Substitutions in a minibinder against a DUF305 protein

The target was a DUF305 domain-containing protein from Nonomuraea.

Target sequence: MGQTPQPTVASDVRFAEAMIPHHRQALEMTSLVDDRTTTPAIRLFARQIAAAQNPEIKTMTGWLAELGRTPPAEHEHGGPAAGYGMATEAEMNALRAAKGGAFDRLFLRLMTRHHEGAVKMAGEQLAAGRDQRMRLLAKDVYSGQSIEIARMRKVLDSLPA

Starting binder: VDREALALIELYHKFEDPSLEDEEIFFNFWLKVRKGGIAPLRALRQLYREYKAKGASPEALAFIRRLYRIAREMGMPDVNQ

A model of the two together, with the target as the first chain:
């Protein structure tokens, strides 16, 4: 029998289990950038998204492991992240095939929608979650990705149609 | 939603047409506040000193000063809560 349980509720677990595959897809999208575009703003987004989201995945997977839970498998699609702006397999294939300006526009559109889903999920965690580590992570997601959404929209608006 | 998170979003939106370098500076500021746990006005003073020590352009240093002025006008904290 362990120590007195932390004030963790089911919504905290659902948040981590949904956000991990959500973040992993964002990292997959950023991994496509170096080979497909030289646009400085896009390459900066890729570096900054990866810099923020890699440690967040480690926090969430470590937190689930502390609870005795197995983190979501890599490359698992759908599941609890469904409805939070995940790119479909067709959209990921389209992104993999695109280059240059076509890649830039598609990347910005897909990543903006993806970020909007993360902000929604973080807002739900801040409303219902109780675990302080997951709430701190949700605050980081909410502020950082809201700003990234604004930044990505500005770059998209500046690109030719 | 967290007051500091909303204030950071609001502060970002005070800038109509930030350059790519301005965007990088803002991200480094966000890192100091959110990941470093440093109060916003203190984070901006640290950022200014770091950029000045690295020989940053007058434009970069001016952007940090504008961030500080606007953050102060918004009432953002100078000390950790």
């Amino acid at each position: 029998m362990g120590q007195t349980p932390q004030p963790t509720v089911a919504s905290d677990v659902r948040f981590a289990e949904a956000m991990i595959p959500h973040h992993r897809q964002a990292l997959e999208m950023t991994s496509l950038v170096d080979d497909r575009t030289t646009t400085p703003a896009i390459r900066l987004f890729a570096r900054q998204i990866a810099a923020a989201q890699n440690p967040e995945i480690k926090t969430m997977t470590g937190w689930l492991a502390e609870l005795g839970r197995t983190p979501p498998a890599e490359h698992e699609h759908g599941g609890p992240a469904a409805g939070y702006g995940m790119a479909t397999e067709a959209e990921m294939n389209a992104l993999r095939a695109a280059k240059g300006g076509a890649f830039d526009r598609l990347f910005l559109r897909l990543m903006t929608r993806h970020h909007e889903g993360a902000v929604k999920m973080a807002g739900e965690q801040l409303a219902a979650g109780r675990d302080q580590r997951m709430r701190l992570l949700a605050k980081d997601v909410y502020s950082g990705q809201s700003i990234e959404i604004a930044r990505m929209r500005k770059v998209l608006d500046s690109l030719p149609a | 939603v967290d007051r500091e998170a909303l204030a950071l979003i609001e502060l970002y939106h005070k800038f109509e047409d930030p350059s790519l370098e301005d965007e990088e500076i803002f991200f480094n500021f966000w890192l100091k506040v959110r990941k470093g746990g440093i109060a916003p006005l203190r984070a901006l003073r640290q950022l200014y000193r770091e950029y000045k020590a690295k020989g940053a352009s007058p434009e970069a240093l001016a952007f940090i000063r504008r961030l500080y002025r606007i953050a102060r006008e918004m009432g953002m904290p100078d000390v950790n809560q």

All structures and outcomes described here were predicted by computation, and none was measured.

The first round tried P18->A in a binder loop, where the proline only grazed the target's K154. Predicted binding was essentially unchanged, so the starting design remained the template, the running best on which each substitution was made. Alanine formed no lasting contact, suggesting that the proline's touch mattered little.

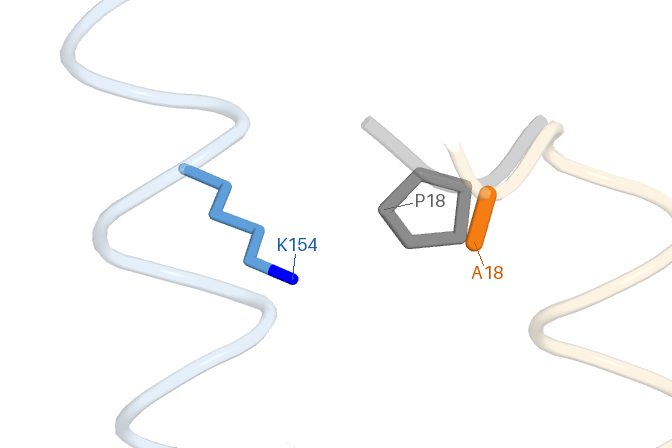
P18->A beside the target's K154, with the old side chain gray, the new one orange and target residues blue. These views use one predicted model apiece and draw its polar contacts as dashes; a bond that most other predictions lack is treated as absent in the text.

Round two made F15->K in the same loop, where F15 hydrogen-bonded through its backbone to the target's K154. Predicted binding was much weaker, and no reliable bound arrangement emerged. Lysine offers the same backbone, so that bond alone does not explain the loss; the ring may have supported the loop's shape.

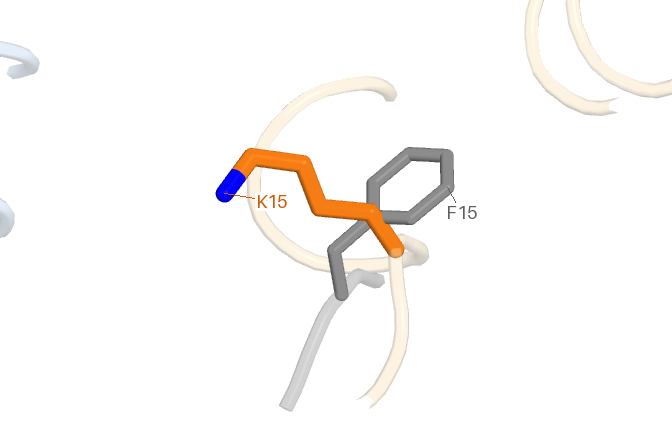
F15->K, with no target residue near enough to draw.

In round three, F27->S replaced a ring on the binder's second helix that rested against the target's Q48. This was predicted to destabilize the complex severely, leaving the binder's placement uncertain. Small, polar serine probably could not fill the space the ring had occupied.

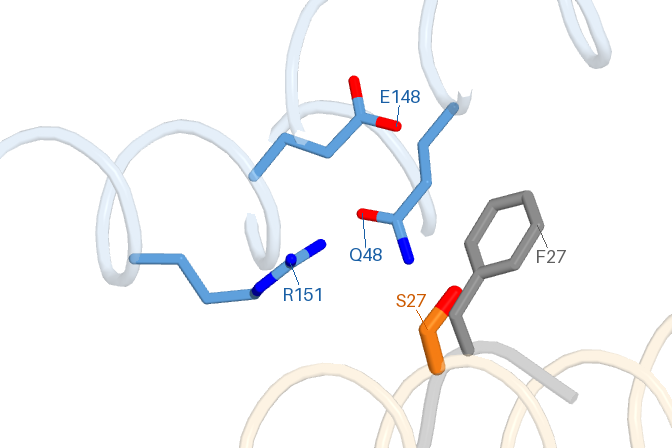
F27->S with the target's Q48, E148 and R151.

Round four tested W30->Y, one turn further along. The tryptophan lay against the target's D140 and G144 and hydrogen-bonded to S143. Predicted binding fell sharply, and the variant could not be docked with confidence. Glycine leaves an exposed patch on a helix, which tryptophan's broad double ring likely covered better.

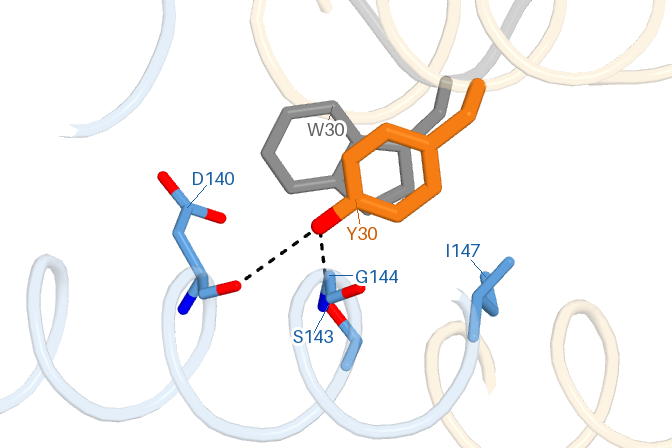
W30->Y with the target's D140, S143, G144 and I147.

Round five introduced A5->P early in the binder's first helix, where alanine touched the target's S143. Predicted binding was stronger, and the variant became the template. Proline contacted the target's K139 instead, while the binder's V1 lost touch with Y142. Proline is often tolerated in a helix's first turn, and its extra carbons may have helped it reach the lysine's nonpolar stem.

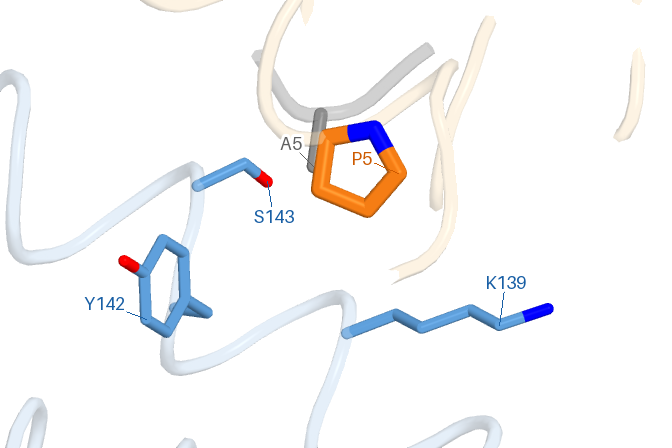
A5->P with the target's K139, Y142 and S143.

Round six made R34->L, changing a second-helix arginine that formed a salt bridge with the target's D140. The complex was predicted to be far less stable. Leucine still lay against D140 but could not pair with its charge, so proximity alone was apparently insufficient.

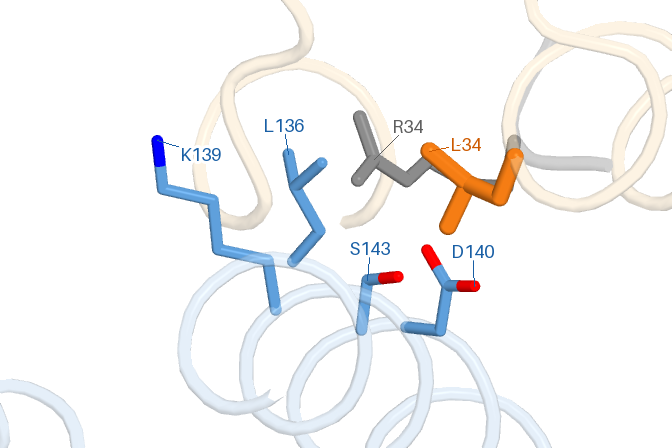
R34->L with the target's L136, K139, D140 and S143.

The neighboring lysine, changed by K35->E in round seven, had formed salt bridges with the target's E56 and D140 and also leaned on D140. Much weaker binding was predicted. Glutamate kept no consistent contact, probably because these acidic residues repelled it.

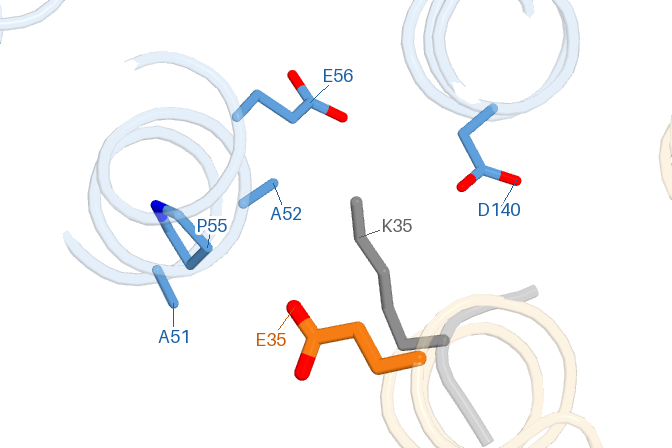
K35->E with the target's A51, A52, P55, E56 and D140.

Round eight applied W30->Y to the template carrying P5, where tryptophan still met the target's D140, S143 and G144. It was predicted to destabilize the complex greatly. Tyrosine hydrogen-bonded to S143 and the backbone of D140 and G144, and touched S143, G144 and I147. The binder's E16 gained a backbone hydrogen bond to the target's K154, while its F26 lost contact with I147. The new bonds seemingly could not make up for the larger ring's fit.

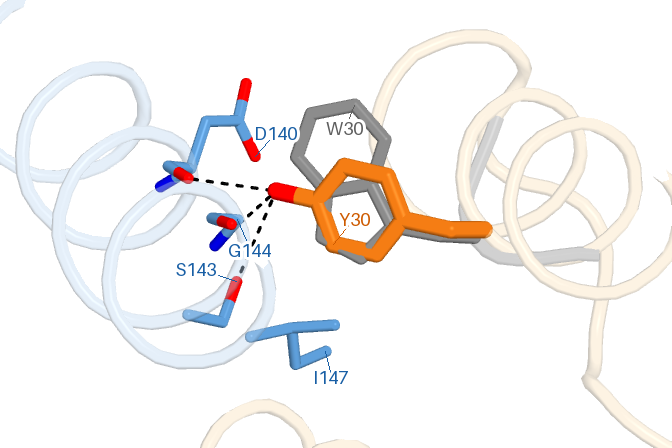
W30->Y on the P5 template, with the target's D140, S143, G144 and I147.

In round nine, D2->Q altered the binder's N-terminal loop, where aspartate sat against the target's K139 in a salt bridge. The substitution was predicted to stabilize the complex and joined P5 in the template. Glutamine held no persistent target contact in this model, so the contacts did not explain the gain.

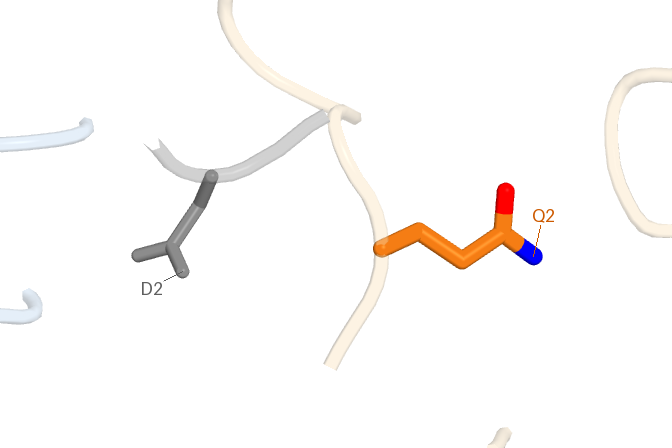
D2->Q, with the old binder laid onto the new pose and no target residue near enough to draw.

Round ten tried P5->V, replacing the proline that touched the target's K139. Predicted binding strengthened, and the template now carried Q2 and V5. Valine reached K139, Y142 and S143 together. The binder's Y12 also gained contact with the target's A150, while its R34 stopped pressing against D140. The branched side chain likely filled this spot more completely than alanine or proline.

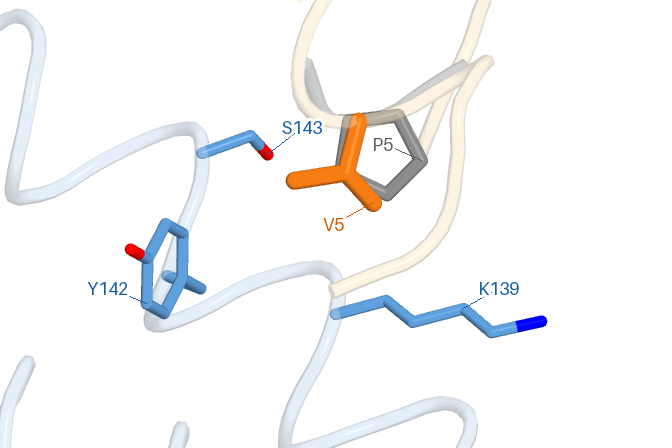
P5->V with the target's K139, Y142 and S143.

Round eleven made E4->K in the binder's first helix, where glutamate formed a salt bridge with the target's K139 in the template. The prediction was for far weaker binding, with no dependable placement of the binder. The reversal probably turned attraction into repulsion between lysines.

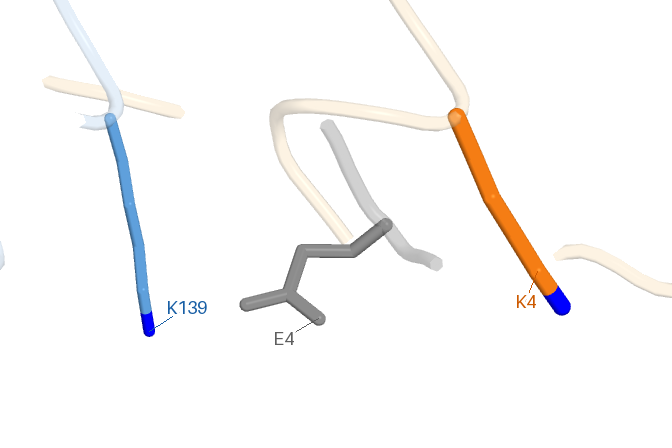
E4->K, with the variant laid onto the template's pose beside the target's K139.

Round twelve tested Q81->M at the binder's C-terminus, which had no regular contact with the target. Predicted stability stayed about level, and the template was kept. Methionine found no lasting partner either, as might be expected of a free end.

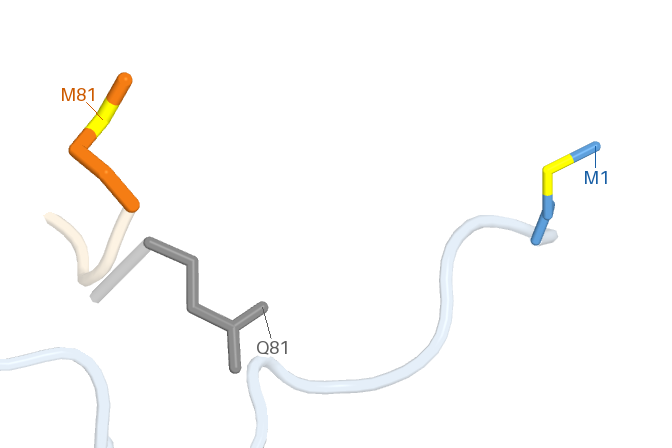
Q81->M with the target's M1.

Round thirteen made W30->Y on the template carrying Q2 and V5, with tryptophan covering the target's D140 and G144 and bonding to S143. Predicted binding was again much weaker. Tyrosine touched S143 and G144 and hydrogen-bonded to S143 and the backbone of D140 and G144. The same result on different templates suggested that tryptophan's size and shape mattered more than added polar contacts.

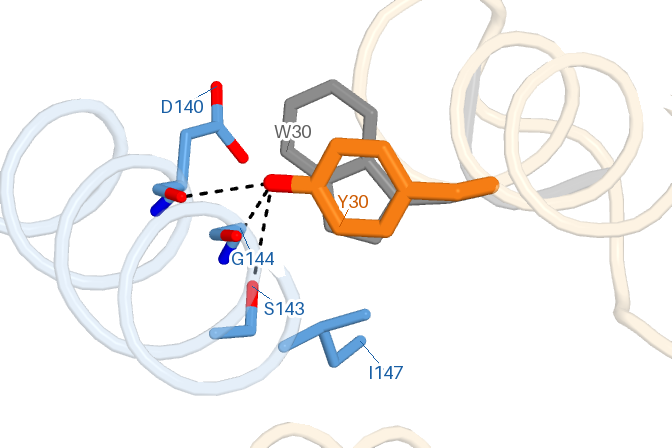
W30->Y on the Q2 and V5 template, with the target's D140, S143, G144 and I147.

In round fourteen, I9->S changed a first-helix residue nestled against the target's Y142, S143 and S146. A large destabilization of the complex was predicted. Serine only brushed S146 and I147, and the binder's Q2 lost a contact it had made with K139 in the template. Removing nonpolar bulk likely left a gap between the helices.

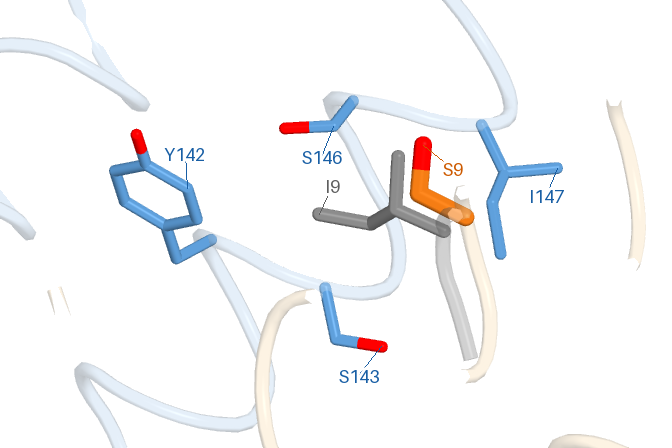
I9->S with the target's Y142, S143, S146 and I147.

Round fifteen tried Y12->I one turn along, where tyrosine spread across the target's I147, A150 and R151. Predicted binding dropped steeply, and no convincing bound arrangement was found. Isoleucine, though hydrophobic, probably lacked the reach and flat face needed to span those residues.

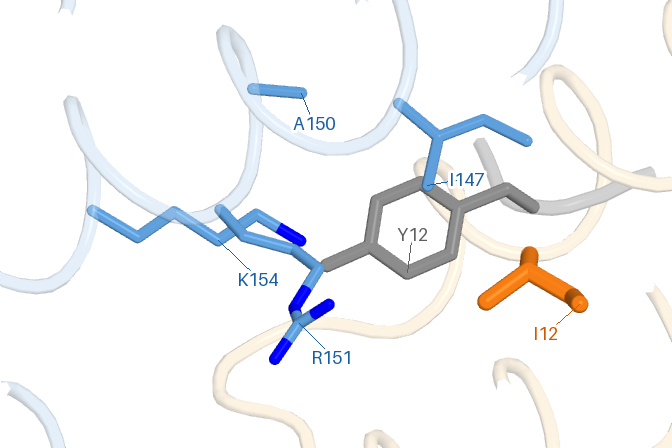
Y12->I, with the variant laid onto the template's pose beside the target's I147, A150, R151 and K154.

The best design overall came from round ten and differed from the start by D2->Q + A5->V. Its predicted binding was far stronger than the starting binder's. In its confidently modelled interface, the binder's Q2 hydrogen-bonded to the target's K139, and V1 touched Y142.

Final binder: VQREVLALIELYHKFEDPSLEDEEIFFNFWLKVRKGGIAPLRALRQLYREYKAKGASPEALAFIRRLYRIAREMGMPDVNQ

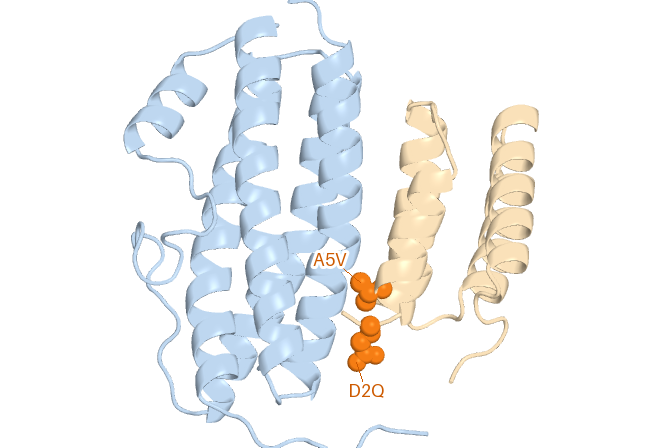
The final complex, with the target pale blue, the binder pale orange and the side chains that differ from the start as orange spheres.

Against this target, the predictions favored nonpolar and aromatic coverage of the helical face from K139 to R151: valine at binder position 5, isoleucine at 9, tyrosine at 12 and tryptophan at 30. They also favored phenylalanine at 27, against the target's Q48, and in the loop at 15. The binder's L20, E23, E24 and F26 made modelled contacts too, but were never varied.

The predictions further favored matched charges, with the binder's R34 and K35 facing the target's D140, K35 also reaching E56, and E4 facing K139. Position 2 was the exception, preferring neutral glutamine to aspartate, while the substitutions at 18 and 81 made little difference. The changes to avoid, by these predictions, were shrinking the large contact residues, exchanging W30 for tyrosine, and removing or reversing the charges at binder positions 4, 34 and 35.